A minibinder against a Parcubacteria kinase domain protein, change by change

The target is a phosphoribulokinase/uridine kinase domain-containing protein from the Parcubacteria group: MTIQEAVQQINFKLEEWGSSTNKLVVGIDGYTGVGKTTVLNQLAILNENILAVNQDDFLLSREATKNLLAKAKDRSQVFELENRDSKKIEDLVSAFRNGAEIYEMKVFNPVSGEIDILKSFNLSKKILVIEGVFMFHPKSLDHLWGRRIYLDGNIEEIDARRVKREKERWGKDYFPETRPDSYFRQVIIALRRYKDMYNPEELADLVLTI

The starting design is a 74-residue minibinder: QIEDMTVEEYIEAIEGMSEEEAVEFLSETFGHENFVKYLVRLLNEGNYDEVRQVLEMLVSGLDREDLEYYFALR

This is the structural model for those sequences.
């Protein structure tokens, strides 16, 4: 289905679920590059009851992540479980459920690599939606969601597009084929392991194919 | 005057150059020759949003590993 069709179907389900629940908390999971961020951005435009949150706001500082990678026995596990501040996400969800109106925190800045963007979350909204990767991981955030949405896509096609962009970006210095320990390669390993080990689509209340 | 130029000033400067001149200018300024070639191609294609984001990272002094980290998460 198209992104626009997915947005309409998700919005219908969010309103349906929200009609029976005060303060609905929803996780949107899916493979990186499937379209989660686009879907969530359009949902937030379409429905003023939605507080849209990107998991990437909760990345650790670049320096903290580099330190974890330097010590790691398995670098892919850092990207899977360790490079995000789960406590901040848990605190945001808890504040939302407890009826807070405004919640402010500093979030990750991809340019500086620091946790230096002050962001204000309007928790008076009825529906909190957080999109990201590994969202239904049993060792991480799976326990947070009142409802689960999975956006399914062709992983081989997505990874082929991502590799093409890396080749265009780096040219002859393209890393994944010459450096199997590269960040790009290790992220792919983590994402595929998660999908294969936990079948997150089977945990979802709604699965849409994009 | 590398330290004094904003992202917008960089874009304006390289738009007035040939592709080869822009690559040379940015390579002398930031290094990363292959990456700079990619950036100049994006500018010629009119993809200004990505050009701005990448220049902001370069102006901020991000090295190759930092850029690799950023793009691996996308």
């Amino acid at each position: 289905m198209t992104i626009q069709e997915a947005v309409q179907q998700i919005n219908f389900k969010l309103e349906e679920w929200g009609s029976s629940t005060n303060k609905l908390v929803v996780g949107i999971d899916g493979y990186t590059g499937v379209g989660k961020t686009t879907v969530l951005n359009q949902l937030a435009i379409l429905n003023e009851n939605i507080l849209a949150v990107n998991q990437d706001d909760f990345l650790l500082s670049r320096e903290a992540t580099k330190n974890l990678l330097a010590k790691a026995k398995d670098r892919s596990q850092v990207f899977e479980l360790e490079n995000r501040d789960s406590k901040k996400i848990e605190d945001l969800v808890s504040a939302f459920r407890n009826g807070a109106e405004i919640y402010e925190m500093k979030v990750f800045n991809p340019v500086s690599g620091e946790i230096d963007i002050l962001k204000s979350f309007n928790l008076s909204k009825k529906i909190l939606v957080i999109e990201g990767v590994f969202m239904f991981h049993p060792k991480s955030l799976d326990h947070l969601w009142g409802r689960r949405i999975y956006l399914d896509g062709n992983i081989e096609e997505i990874d082929a597009r991502r590799v093409k962009r890396e080749k265009e970006r780096w040219g002859k210095d393209y890393f994944p084929e010459t450096r199997p320990d590269s960040y790009f390669r290790q992220v792919i390993i983590a994402l595929r392991r998660y999908k294969d080990m936990y079948n997150p689509e089977e945990l979802a209340d709604l699965v849409l194919t994009i | 005057q590398i330290e004094d130029m904003t992202v917008e000033e960089y874009i304006e400067a390289i738009e007035g150059m040939s592709e080869e001149e822009a690559v040379e200018f940015l390579s002398e300024t930031f290094g990363h020759e292959n990456f700079v070639k990619y950036l100049v191609r994006l500018l010629n294609e009119g993809n200004y949003d990505e050009v701005r984001q990448v220049l902001e990272m370069l102006v901020s002094g991000l090295d190759r590993e930092d850029l690799e980290y950023y793009f691996a998460l996308r």

The site is largely helical. On one side, the target's R62, T65, K66, F79 and Y183 meet the binder's fifth helix. On the other, the target's E168, R169, W170 and D173 face the third and fifth helices, while its loop residues P110 and V111 touch the fifth and fourth. All structures and binding effects described here are computed, and none is measured in a laboratory. Each variant is made from the best design so far, the parent, and compared with it; changes are always in the binder.

The first variant combines N34E, E56Q and R74Q, and comes out ahead in the prediction. In the third helix, N34 only grazes the target, whereas E34 rests against its K172 and D173. Binder Q56 keeps the contact with target V111. At the binder's tail, position 74 trades a salt bridge to target D56 for a backbone hydrogen bond with target T32. Salt bridges from binder R41 and R64 also go, so simply having more of them is not what matters. No single change can take the credit, and all three carry forward.

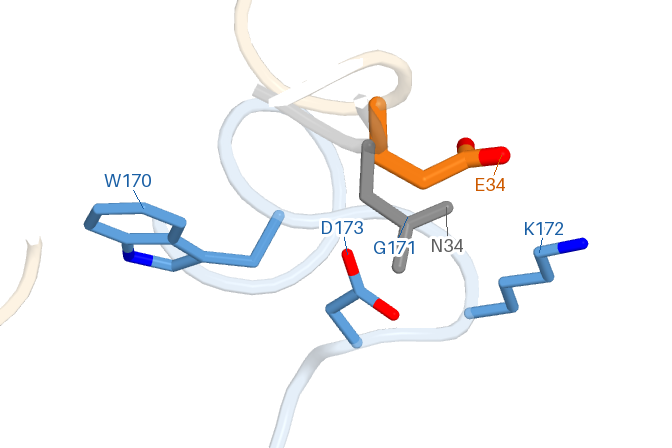
N34E beside target W170, G171, K172 and D173, with the old side chain gray, the new one orange and the target's residues blue. Only one of the repeated predictions is pictured each time, with dashes for its possible hydrogen bonds; some don't hold up in repeat predictions, and the text doesn't count them.

E34D with Y38E comes out far behind in the prediction, and the binder can no longer be placed reliably. In the parent, binder E34 reaches target K172 and D173, and binder Y38 lies against target R169. Aspartate shortens the first side chain, while glutamate replaces the ring of the second with a negative charge near target E168. Either could be responsible.

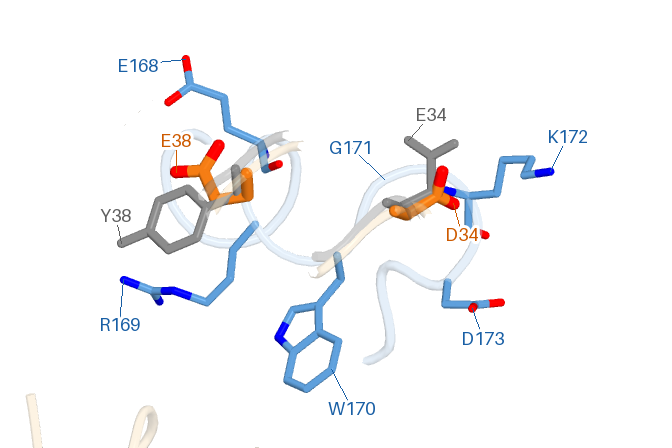
E34D and Y38E with target E168 through D173.

E65P, early in the fifth helix, falls behind in the prediction. The binder's glutamate forms a salt bridge with target K66 and a hydrogen bond with target Y183; proline can make neither and merely brushes Y183. Farther along, binder E68 loses target W170 and binder A72 loses its backbone hydrogen bond to target R162, which suggests that the helix sits differently.

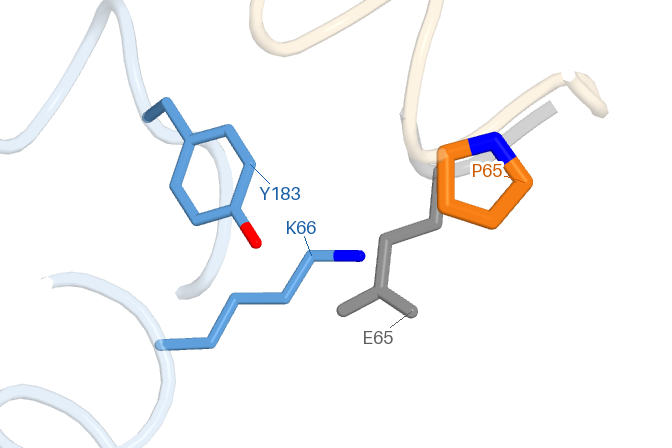
E65P with target K66 and Y183.

With R41S, M57I and E65V together, the variant ends up far behind in the prediction and has no dependable binding geometry. Serine probably cannot reach the backbone of target E168 as binder R41 does. Isoleucine puts a branched side chain where binder M57 meets target V111, and valine removes the polar bonds to target K66 and Y183. The three effects cannot be separated.

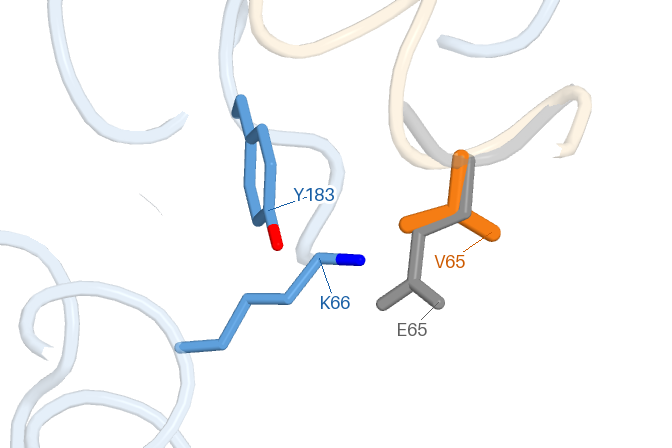
E65V with target K66 and Y183.

The prediction puts E34R with Q56I far behind, with the binder's position left uncertain. Arginine reverses the charge beside target K172, which could repel it, although the acidic D173 is close too. In the fourth helix, isoleucine would seem a reasonable neighbor for target V111, but it is never tested alone and cannot be cleared.

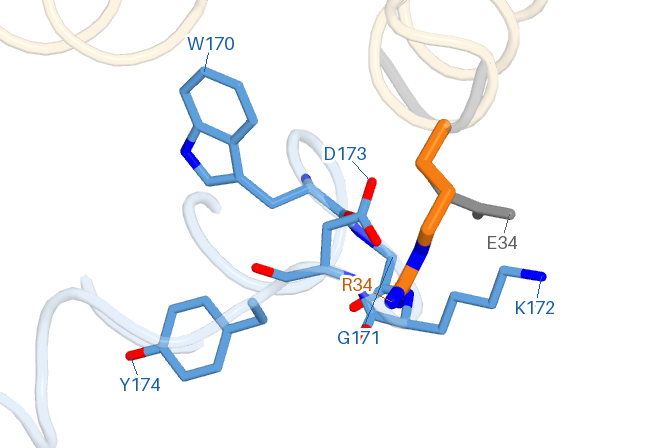
E34R laid onto the parent's bound position, near target W170, K172, D173 and Y174.

E34H with R64K comes out behind in the prediction. The histidine lies against target W170 and G171 instead of K172 and D173. At the start of the fifth helix, binder K64 still touches target W170, but it loses the arginine's contact with target F175 and swaps a hydrogen bond to the backbone of target D173 for a salt bridge. A new salt bridge from binder E50 to target R169 does not rescue the variant.

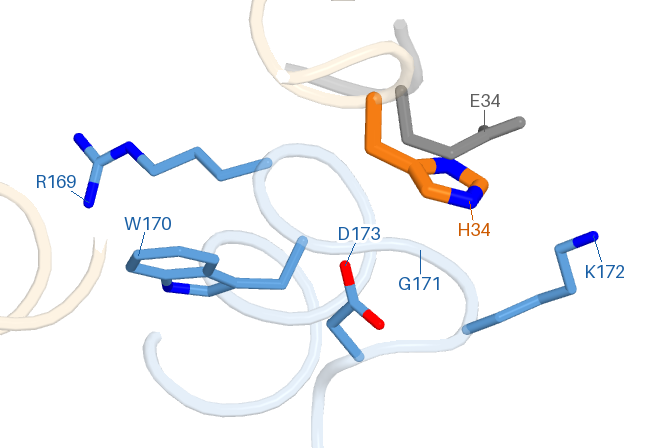
E34H with target R169 through D173.

L67M, Y69D and F71W, all in the fifth helix, leave the variant far behind in the prediction, without a credible placement. In the parent, binder L67 touches target W170, binder F71 touches target R169, and binder Y69 spans target R62, T65 and Y183. Aspartate strips away most of that last side chain and is poor at forming helices, making it a natural suspect, though the bulkier tryptophan or the methionine may contribute.

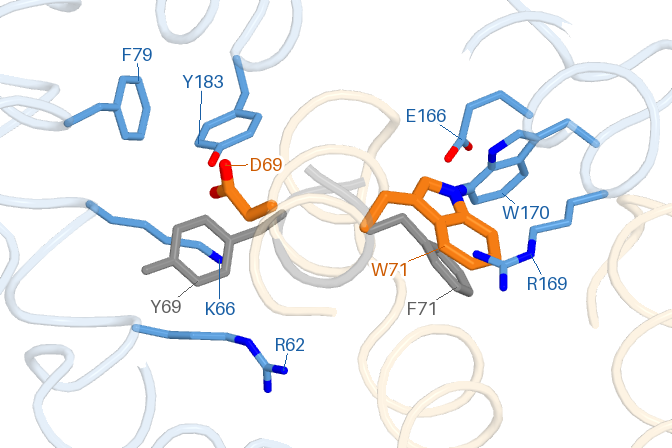
Y69D and F71W with target R62, K66, F79, R169, W170 and Y183.

Pairing E45R with L62A puts the variant behind in the prediction. Binder position 45 makes no lasting contact with either side chain. In the loop before the fifth helix, binder L62 leans on target R62, and alanine does not. Nearby, binder R64 loses target W170 and F175, so the leucine may help to position the start of that helix, though its effect is not isolated.

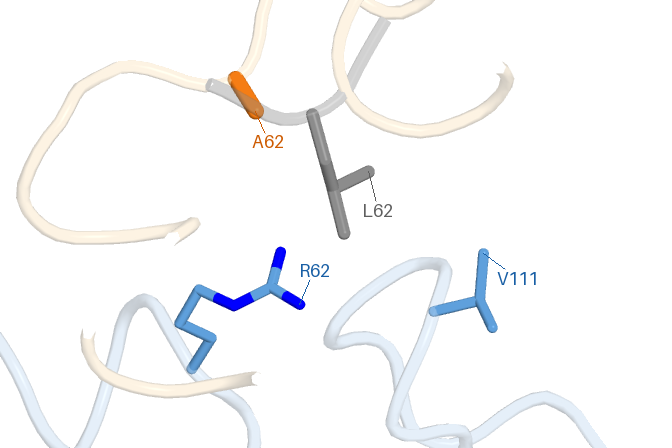
L62A with target R62 and V111.

Y69L with Y70F comes out ahead in the prediction. Binder position 69 gives up its hydrogen bond to target T65 and its contact with target R62, but the leucine nestles among the target's T65, K66, L69, F79 and Y183. Binder F70 touches target P110 as the tyrosine did, and binder L73 gains target F79, while binder L62 loses target R62. A nonpolar side chain plausibly suits this largely greasy hollow, although either change could supply the gain. Both enter the parent.

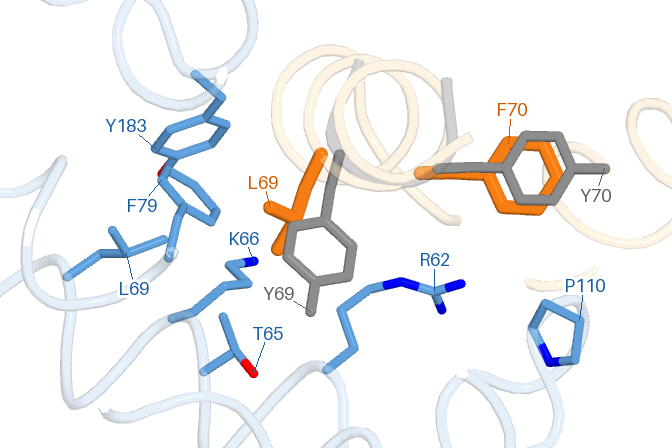
Y69L and Y70F with target R62, T65, K66, L69, F79, P110 and Y183.

Y38Q, in the third helix, lands behind in the prediction. In this parent the tyrosine hydrogen-bonds to target R165 and R169 while lying against target E168 and R169. Glutamine keeps both surface contacts but bonds to the backbone of E168 instead. A broad ring with a hydroxyl probably suits these arginines better than a flexible amide, which also fits the result for the variant containing Y38E.

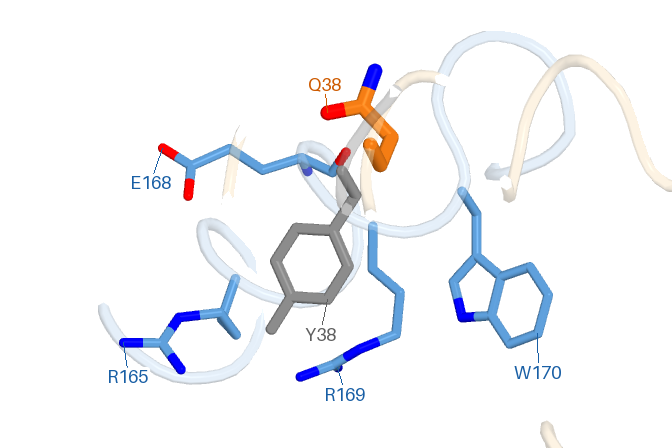
Y38Q with target R165, E168, R169 and W170.

The prediction places E34L behind the parent. The binder's glutamate lies along target G171, K172 and D173, whereas leucine touches only K172. Binder R64 also loses its hydrogen bond to the backbone of target D173, and binder L67 loses target W170. This polar loop seems to suit glutamate's combination of length and charge, consistent with the variants carrying aspartate, arginine or histidine here.

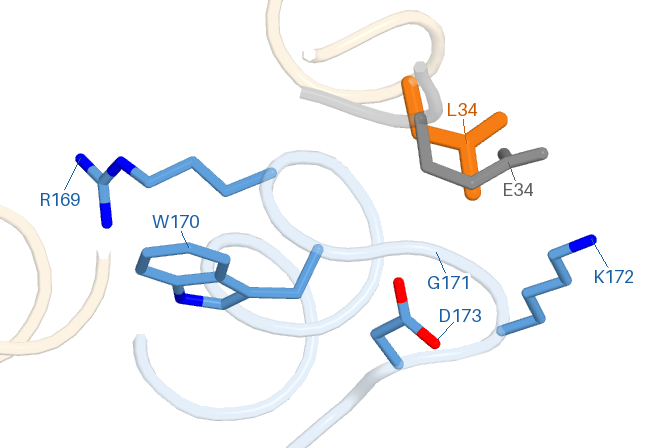
E34L with target R169 through D173.

R64Q with L67N comes out far behind in the prediction. Both binder positions still touch target W170, but glutamine loses the arginine's hold on target D173. Binder E34 also lets go of D173, and binder M57 leaves target V111. Asparagine is a poorer partner for a tryptophan ring and a weaker helix former than leucine, so both changes may count.

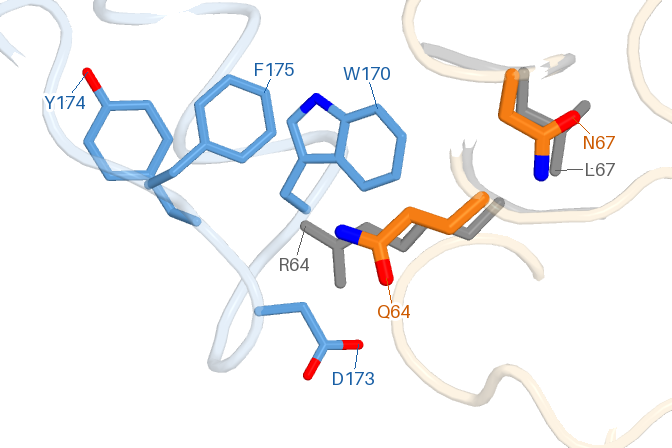
R64Q and L67N with target W170, D173, Y174 and F175.

R64P on its own finishes behind in the prediction. Proline scarcely reaches target W170 and cannot replace the arginine's hydrogen bond to the backbone of target D173. Binder E34 again loses D173, and binder E68 shifts from target W170 to Y183. The long arginine appears to tie this part of the interface together, lying along the tryptophan while its tip reaches the loop.

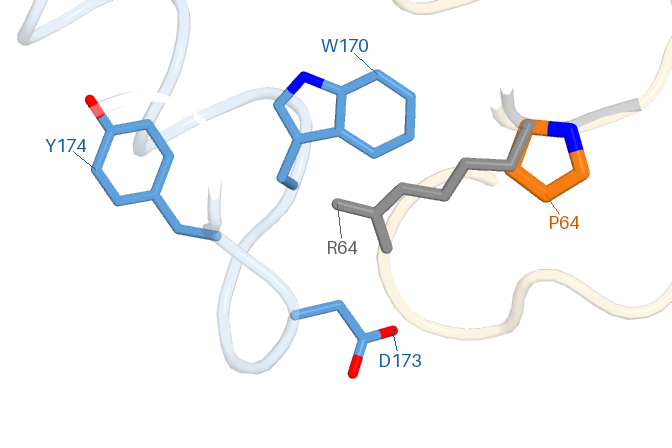
R64P with target W170, D173 and Y174.

F35I, in the third helix, moves ahead in the prediction. Isoleucine touches the same target residues as phenylalanine, R169 and W170, so its own contacts do not explain the gain. Around it, binder E34 picks up target W170, binder R64 forms a salt bridge with target D173, and binder E68 meets target Y183. Binder Y38 loses its hydrogen bond to R169, and binder L67 loses W170. The smaller side chain perhaps lets its neighbors settle more favorably, and it carries forward.

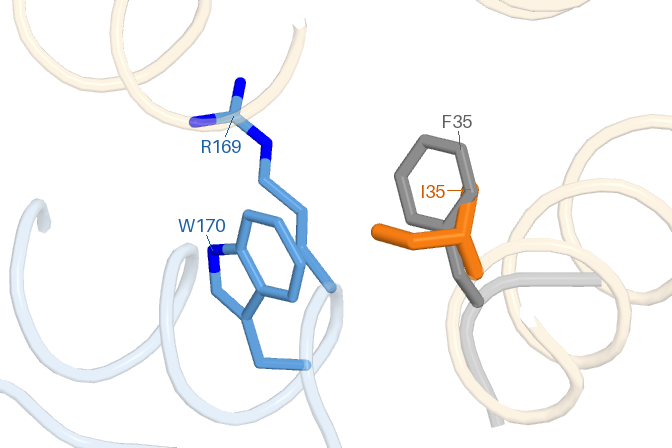
F35I with target R169 and W170.

N44R, E45R and V54I together come out about level in the prediction. Binder positions 44 and 54 have no persistent target contact before or after. Binder R45 gains a salt bridge with target E168, as does binder R41, while binder L69 loses target T65. The added charge pairs bring no net predicted benefit, and the parent stands.

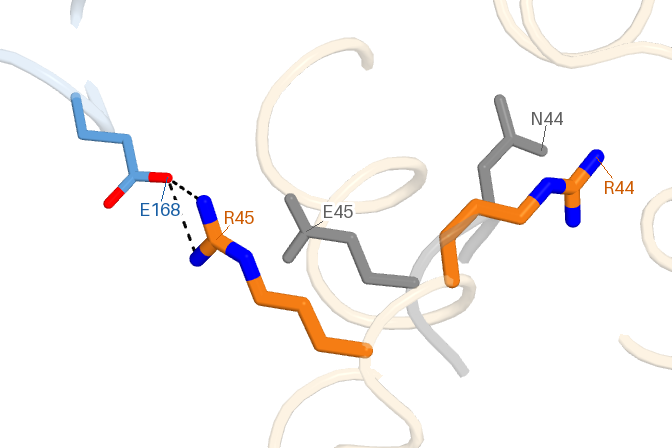
E45R and N44R with target E168.

E3R is also roughly level with the parent in the prediction. This position, near the binder's amino terminus, stays off the target with either charge. Elsewhere, binder K37 comes close to the like-charged target K172, with no evident cost. The change is not kept.

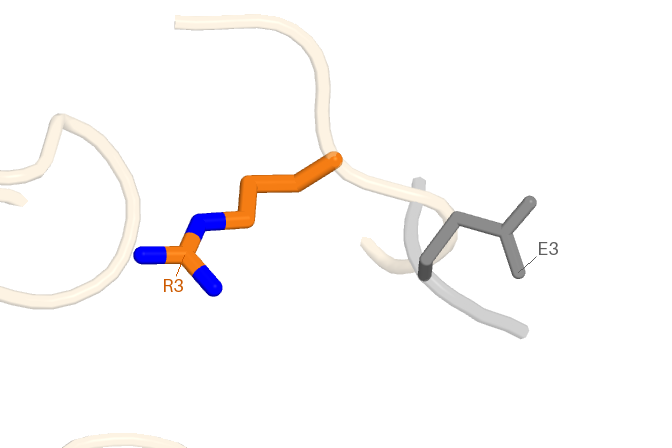
E3R, with the parent laid onto the variant's bound position and no target residue near enough to draw.

R64K, E65L and A72V together come out behind in the prediction. Binder K64 keeps target W170 and the salt bridge to D173, and avoids the arginine's close approach to target R179. Binder L65 still touches target Y183 but loses the hydrogen bond to it and the contact with target K66. Binder V72 adds target V187 to Y183 and F184, while binder I35 loses target R169. Losing the glutamate is a plausible cause, given E65P, but the other changes may share the blame.

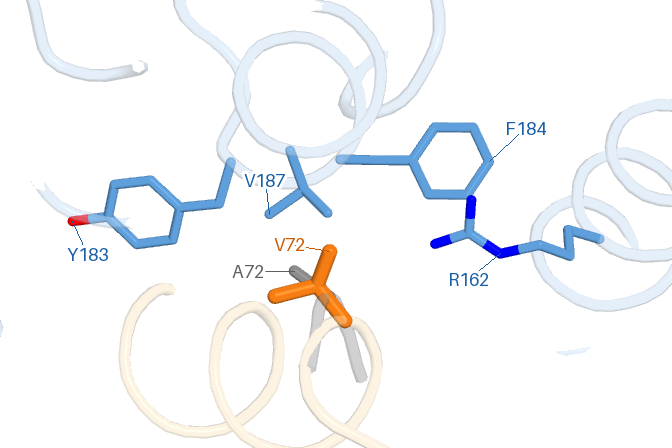
A72V with target R162, Y183, F184 and V187.

The best design overall is the F35I variant, which also carries N34E, E56Q, Y69L, Y70F and R74Q. It comes out far ahead of the starting design in the prediction, with a confidently modelled interface: QIEDMTVEEYIEAIEGMSEEEAVEFLSETFGHEEIVKYLVRLLNEGNYDEVRQVLQMLVSGLDREDLELFFALQ

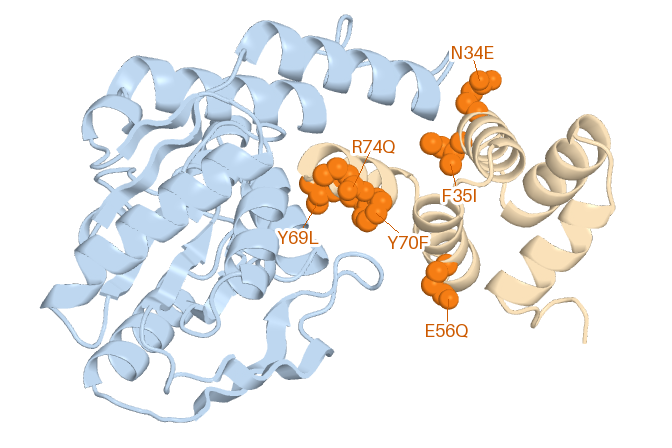
The whole final complex, with the target pale blue, the binder pale orange and side chains that differ from the start as orange spheres.

The predictions favor a binder that surrounds target R169 and W170 while holding the adjoining loop. That means glutamate at binder position 34 beside target K172 and D173, isoleucine over phenylalanine at 35, tyrosine at 38 against target E168 and R169, and arginine at 64 spanning target W170 and D173. Binder E50, E68 and F71 complete this face, though none is tested alone.

Along the rest of the fifth helix, the predictions favor glutamate at 65 for target K66 and Y183, and the pairing of leucine at 69, in the hollow by target F79 and Y183, with phenylalanine at 70 against target P110. Binder A72 and L73 extend that nonpolar surface, and binder Q53, Q56 and M57 cover target V111.

The clearest things to avoid, as predicted from single changes, are proline at 64 or 65, leucine at 34 and glutamine at 38. Combined changes also caution against other replacements at 34, 64 and 65, and against polar side chains at 67 or a charge at 69. Extra arginines at or beyond the edge of the site bring no predicted gain, even when they add a salt bridge.